User: A histidine sits in a largely helical patch of my target, the DUF7674 family protein from Lactococcus taiwanensis. How does this nanobody engage it?

Target: MINYDNANYVLINKFPKMREIYLEDEDYYEDLPYLFYESEFTPYIMKLIDTNSITQLKEVFEFIEKLLEMGDERLRTLVGVSVVESLFFENKFMENFEELSKLMGKHTLMEFHQCTDFKNRIENEQKK

Starting nanobody: EVQLVESGGGLVQAGGSLRLSCVASGITSSLVFVAWYRQPPGNERDWVATIVKDDTYYADSVKGRFTVSRDNAKNTLYLQMNSLEPEDTATYYCWDLVKQIWGQGTLVTVSS

Co-folded model of the target and the binder:
Amino acid sequence: MINYDNANYVLINKFPKMREIYLEDEDYYEDLPYLFYESEFTPYIMKLIDTNSITQLKEVFEFIEKLLEMGDERLRTLVGVSVVESLFFENKFMENFEELSKLMGKHTLMEFHQCTDFKNRIENEQKK
Amino acid sequence: EVQLVESGGGLVQAGGSLRLSCVASGITSSLVFVAWYRQPPGNERDWVATIVKDDTYYADSVKGRFTVSRDNAKNTLYLQMNSLEPEDTATYYCWDLVKQIWGQGTLVTVSS
Repeated sequence: MINYDNANYVLINKFPKMREIYLEDEDYYEDLPYLFYESEFTPYIMKLIDTNSITQLKEVFEFIEKLLEMGDERLRTLVGVSVVESLFFENKFMENFEELSKLMGKHTLMEFHQCTDFKNRIENEQKK
Repeated sequence: EVQLVESGGGLVQAGGSLRLSCVASGITSSLVFVAWYRQPPGNERDWVATIVKDDTYYADSVKGRFTVSRDNAKNTLYLQMNSLEPEDTATYYCWDLVKQIWGQGTLVTVSS
């Protein structure tokens, strides 16, 4: 069962680097999955992009797709805010989006679509 | 470089039908993730329909009336609009998520 309450657990079971980081400060991260995903998992993904680590990136996006497809609503919100939205506002990520999108499933692509809707709404409000 | 060009808009009576086209020009790959949006006069751009790989999704307001489809041989996305209502009046845009580009839009006016 994949849900918000076990979000940190499923992440650290999949990625040894994330487990290493989590266990160094377990009390800090235990009840703060938004913090853990945004401050540690998203930068991990950006490092994989910087090093062109395609095999690991494929595993990352398969994992993200599984969370979005099989997770509950709270987990999907966590992934959408702390991972997808954070990546969307990274210039280096978006510069590589066409190639990275080939590693993404439809649920992940739909989350990036929602970021575009959000950005367009903000820009329209600022022009008023 | 890729451009998206919408066409097929015009004036139609309520209850009528229109088919919009969105053609990708330039060097292209398949249209993997493309969406239709619409902007009613004086309002913000609203999502209408999306095709992702081979799955289609629709806003509740258009379900059963609009059908999105794709012709990869022509690099063209279609939006078939049936049972049109005055509330469907808007400029319709296609958008490609992968390329992060918008078309210029095509105006649809539905008269009562």

Advisor: All structures and binding effects here are computed, not measured. Numbering each chain sequentially, that histidine is His113, contacted by the binder's Phe33, Tyr37 and Trp95. Each round is compared with the reference, the best design so far, initially your nanobody.

User: Can Val52Gln/Val98Leu be regarded as beneficial?

Advisor: No, it is predicted to be detrimental. The binder's valines, in CDR2 and CDR3, rest against target Lys106 and Glu98 respectively. With the longer side chains no reliable pose emerges, leaving the cause unclear.

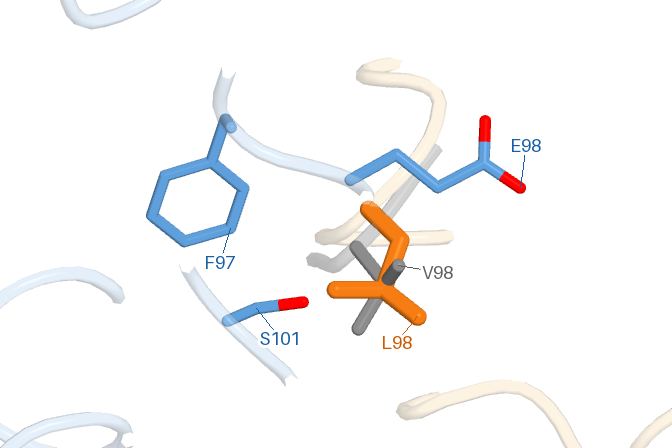
Val98Leu near target Phe97, Glu98 and Ser101, with the old side chain gray, the new orange and target residues blue. Each close-up shows one of several predicted models, with close polar atoms joined by dashes; the text follows the consensus of the predictions, so the two can differ.

User: Is Phe33Tyr/Trp95Arg a stronger binder?

Advisor: No, it's predicted to be weaker. CDR1's Phe33 covers target Leu109, Met110 and His113, while CDR3's Trp95 covers His113 and Thr116. The variant's placement is uncertain; losing tryptophan's broad ring may hurt.

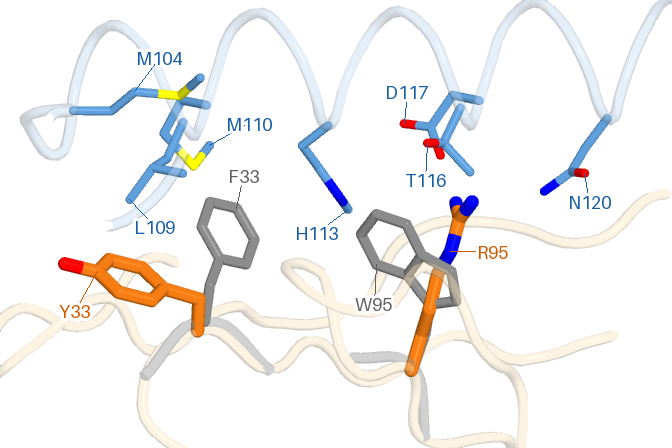
Phe33Tyr/Trp95Arg near target Leu109, His113 and Thr116.

User: If I introduce Ser29Asp/Lys53Phe, what happens to binding?

Advisor: Predicted binding increases, making this the reference. CDR1's position 29, previously without a steady partner, forms a salt bridge with target Lys102. CDR2's position 53 trades a hydrogen bond to target Met104's backbone for packing against Lys106 and Leu109. Either could help.

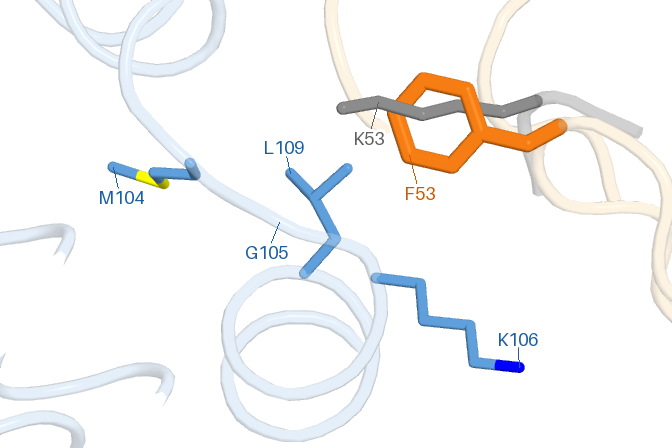
Lys53Phe near target Met104, Lys106 and Leu109.

User: Is Thr50Asn/Lys99Arg beneficial?

Advisor: Yes, in the predictions, and both replacements carry forward. CDR2's position 50 only grazes target His113 either way. In CDR3, Arg99 keeps the salt bridge to target Glu98 but loses the packing, while binder Trp47 now meets His113. These contacts don't clearly explain the gain.

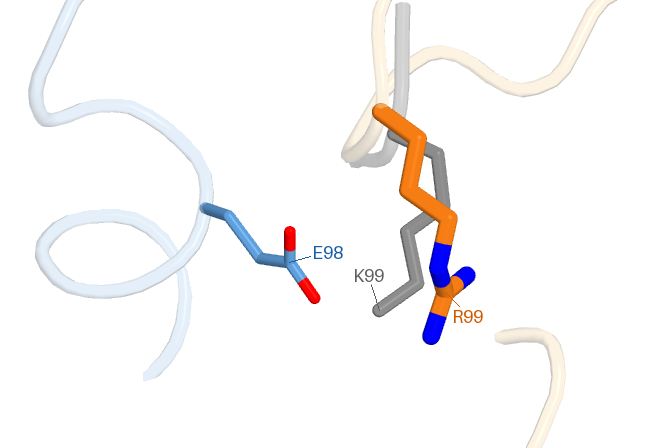
Lys99Arg beside target Glu98.

User: Does Asp55Trp make a stronger binder?

Advisor: No, a far weaker one is predicted. Tryptophan at this CDR2 position lies against target Lys106 but forfeits aspartate's salt bridge, suggesting that charge matters more than bulk here.

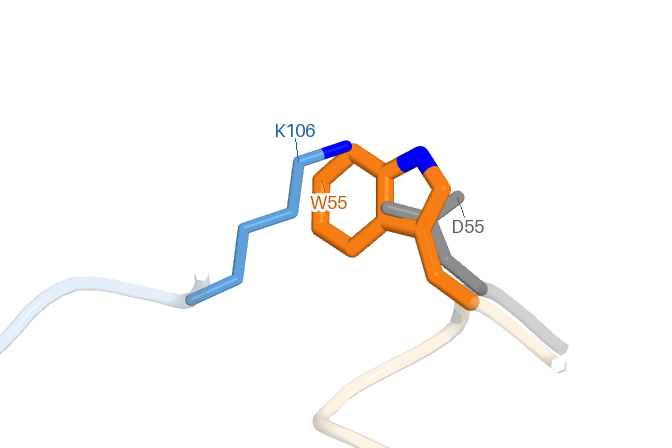
Asp55Trp beside target Lys106.

User: What happens with Val52Pro/Asp55Met?

Advisor: Predicted binding falls sharply, with no dependable pose. The reference's Val52 touches target Lys106, Leu109 and Met110. Proline may distort the loop, and methionine cannot replace Asp55's salt bridge.

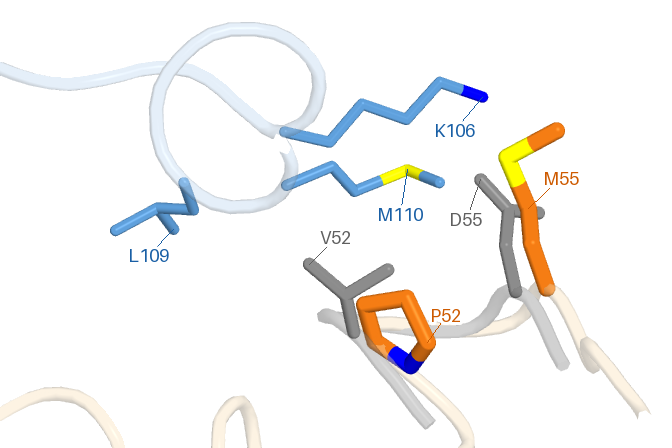
Val52Pro/Asp55Met near target Lys106, Leu109 and Met110.

User: Can Phe33Val/Val52Ile be considered beneficial?

Advisor: No, it is predicted to be highly detrimental. Binder Val33 keeps target Leu109 but loses Met110 and His113, while Ile52 keeps Lys106 and Met110 but loses Leu109. Thinner coverage of the helix plausibly explains it.

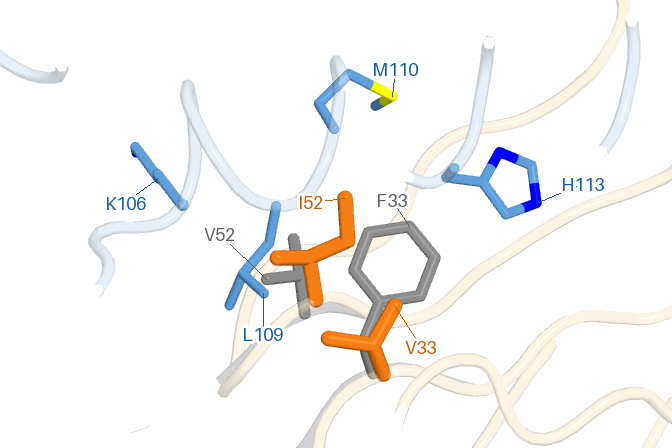
Phe33Val/Val52Ile near target Lys106, Leu109, Met110 and His113.

User: Is the Phe33Tyr/Val98Asn variant stronger?

Advisor: Yes, it's predicted to be stronger and becomes the reference. Tyr33 retains the ring's packing and adds a hydrogen bond to target His113. Asn98 swaps packing on target Glu98 and Ser101 for a hydrogen bond to Ser101. Credit can't be divided, but tyrosine's presence here casts suspicion on Trp95Arg in the second round.

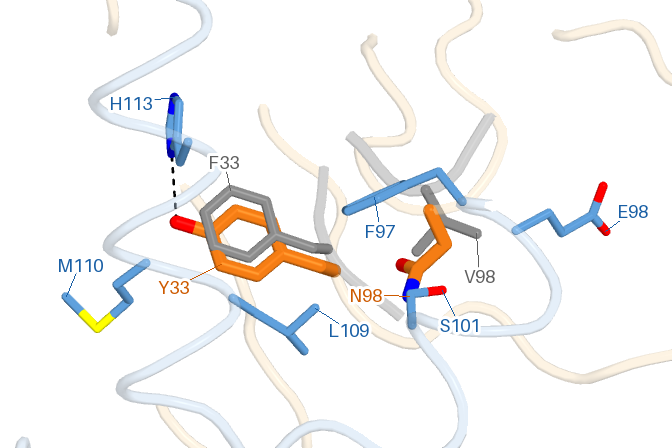
Phe33Tyr/Val98Asn near target Ser101, Leu109, Met110 and His113.

User: Suppose I introduce Leu97Val/Asn98Asp. How does binding respond?

Advisor: It is expected to drop steeply, and the pose becomes uncertain. CDR3's Leu97 reaches target Phe97, Leu109 and His113, where valine may fall short. Replacing Asn98, the partner of target Ser101, with aspartate also puts negative charge near target Glu98.

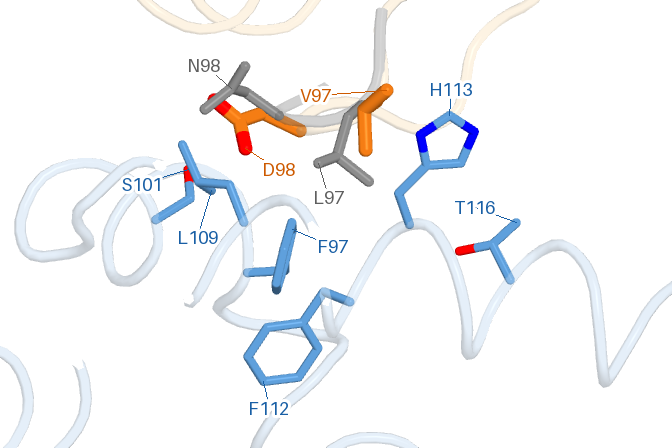
Leu97Val/Asn98Asp near target Phe97, Ser101 and Leu109.

User: Would Val32Met/Tyr33Trp benefit engagement?

Advisor: No, the predicted harm is large, and no clear pose forms. CDR1's Val32 only brushes target Leu109, while Tyr33 packs and hydrogen-bonds against His113. Two larger side chains may crowd the helix.

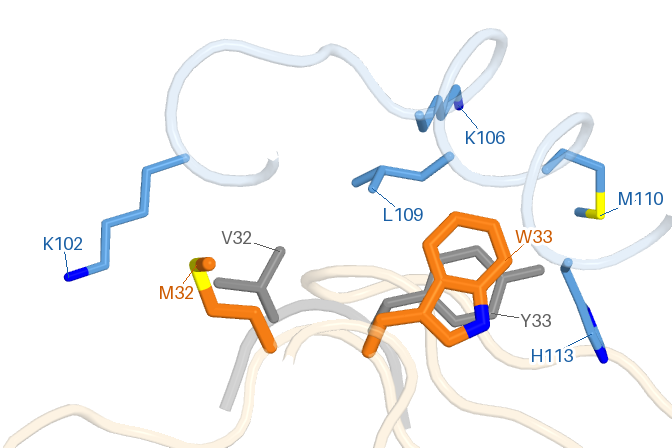
Val32Met/Tyr33Trp near target Leu109, Met110 and His113.

User: Is Asn50Thr a stronger binder?

Advisor: Yes, stronger by prediction, so the reference regains its original threonine. It skims target His113, whereas asparagine has no steady contact, and binder Asp55 now also packs against target Lys106. The effect may be indirect. It suggests that Lys99Arg drove the earlier paired gain.

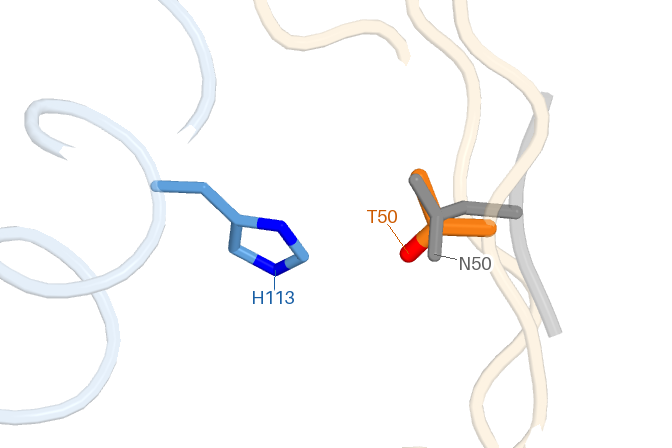
Asn50Thr beside target His113.

User: What does Asp29Thr/Tyr33Arg do to binding?

Advisor: Predicted binding decreases greatly, without a credible pose. The binder gives up both the charge that pairs with target Lys102 and the ring covering Leu109, Met110 and His113.

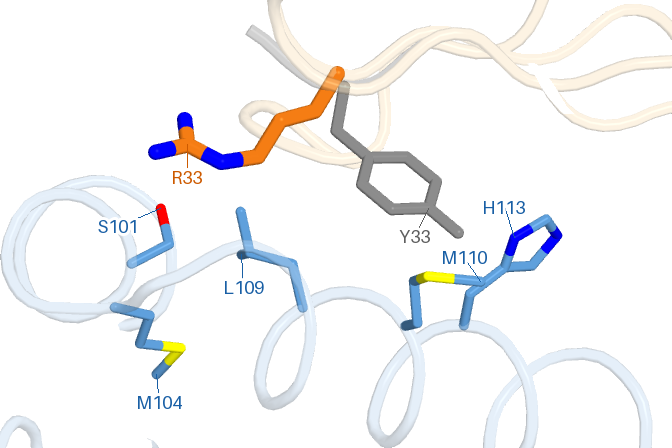
Tyr33Arg near target Leu109, Met110 and His113.

User: Can Asp29Ser/Tyr57Glu be regarded as helpful?

Advisor: No, it's predicted to be very detrimental, with placement unresolved. Serine cannot form the salt bridge to target Lys102. CDR2's Tyr57 hydrogen-bonds to target Lys106 and leans on Met110, a greasy neighbor that probably suits glutamate poorly.

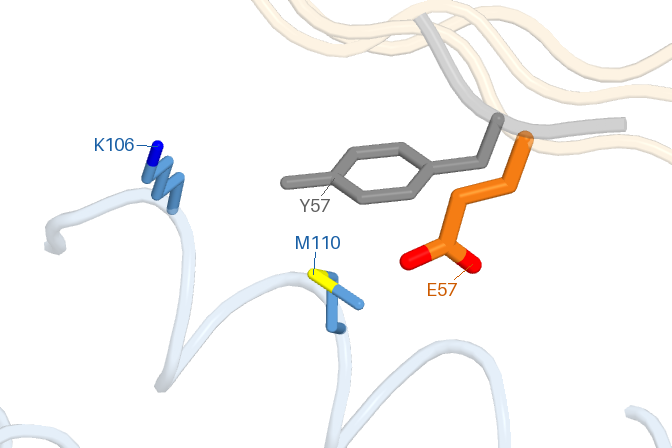
Tyr57Glu near target Lys106 and Met110.

User: Does Tyr33Arg/Asp55Asn bind more strongly?

Advisor: No, much more weakly in the model, which settles on no pose. The ring against target His113 goes again, and asparagine preserves Asp55's shape without the charge that attracts target Lys106.

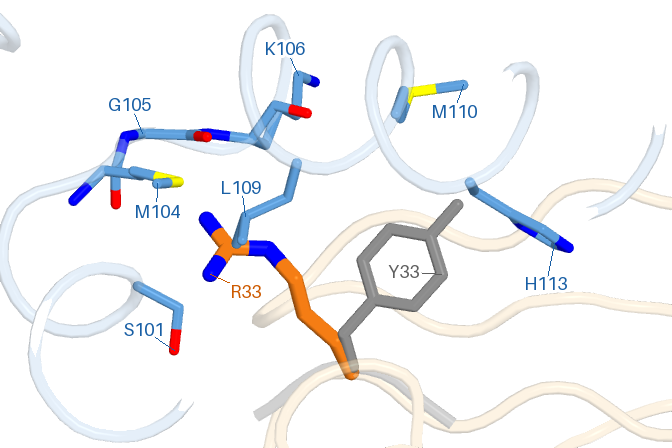
Tyr33Arg near target Lys106, Leu109, Met110 and His113.

User: If I make Tyr33Ala/Phe53Pro, what happens?

Advisor: Expected binding falls a long way, and no trustworthy pose remains. Both binder rings flanking target Leu109 disappear, probably uncovering the hydrophobic patch.

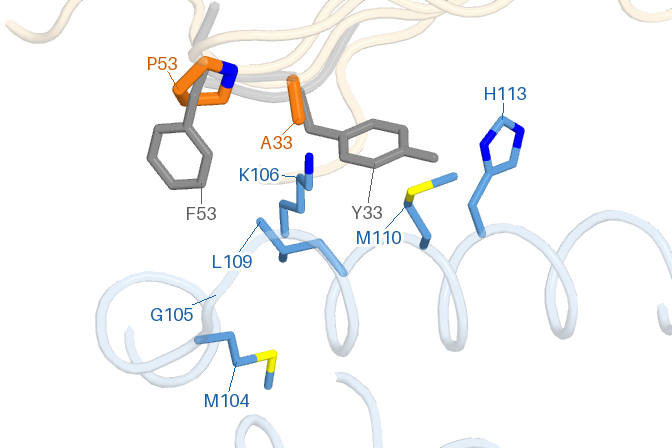
Tyr33Ala/Phe53Pro near target Lys106, Leu109 and His113.

User: Is Tyr33Ala/Leu97Phe beneficial?

Advisor: No, it is predicted to be severely detrimental, with an unreliable pose. Binder Leu97 nestles against target Phe97, Leu109 and Phe112. Phenylalanine might crowd them, but losing Tyr33's contacts could be enough alone.

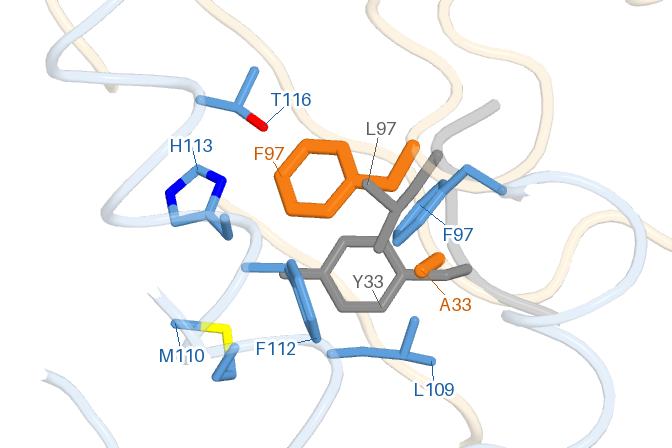
Tyr33Ala/Leu97Phe near target Phe97, Leu109, Phe112 and His113.

User: Is the Phe53Leu variant stronger?

Advisor: No, it's predicted to be far weaker and has no convincing pose. This lone replacement suggests that hydrophobicity is insufficient: target Lys106 and Leu109 seem to favor phenylalanine's flat ring.

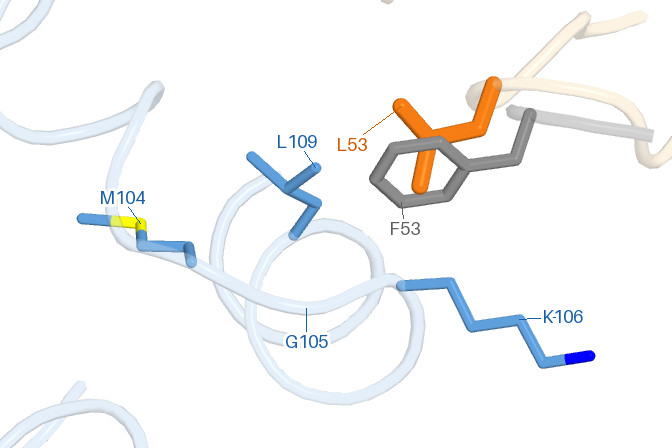
Phe53Leu near target Lys106 and Leu109.

User: And if I introduce Asp29Asn/Leu97Arg?

Advisor: Predicted binding drops heavily, leaving the pose undetermined. Asparagine lacks the charge for target Lys102, and arginine brings charge to the nonpolar cluster of target Phe97, Leu109 and Phe112.

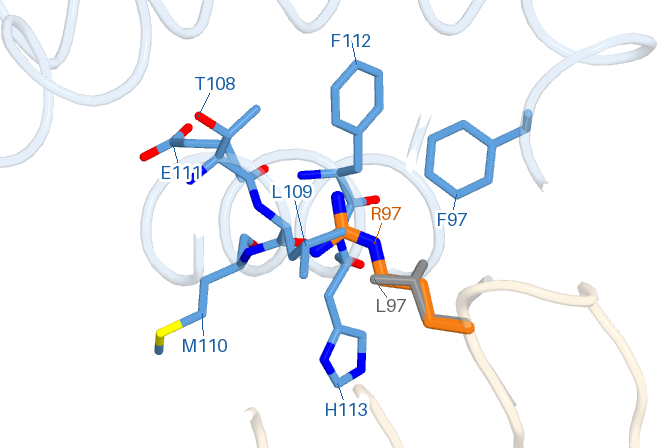
Leu97Arg near target Phe97, Leu109 and Phe112.

User: Which design is best overall?

Advisor: The one carrying Ser29Asp/Phe33Tyr/Lys53Phe/Val98Asn/Lys99Arg. Its predicted binding is far better than the start's, and its modelled interface is confident.

Final nanobody: EVQLVESGGGLVQAGGSLRLSCVASGITDSLVYVAWYRQPPGNERDWVATIVFDDTYYADSVKGRFTVSRDNAKNTLYLQMNSLEPEDTATYYCWDLNRQIWGQGTLVTVSS

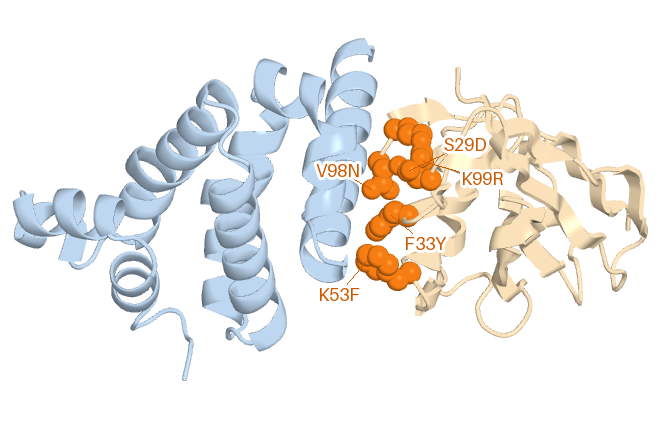
The final complex, with the target pale blue, the binder pale orange and side chains differing from the start as orange spheres.

User: What does this target want from a binder?

Advisor: The predictions favor a covered hydrophobic center: binder Tyr33 over target Leu109, Met110 and His113, Phe53 against Lys106 and Leu109, Leu97 beside Phe97 and Phe112, and Trp95 on His113 and Thr116. Binder Val52 and Tyr57 add packing nearby.

Around that center they favor complementary charges, with binder Asp29, Asp55 and Arg99 facing target Lys102, Lys106 and Glu98 respectively. Binder Asn98 hydrogen-bonds to target Ser101, and the untested framework Tyr37 to His113 and Asp117. Threonine is preferred over asparagine at binder position 50.

They disfavor neutralizing the binder's aspartates, shrinking its aromatic rings or putting arginine into the center. Most replacements come in pairs, so the clearest individual warnings are Asp55Trp and Phe53Leu.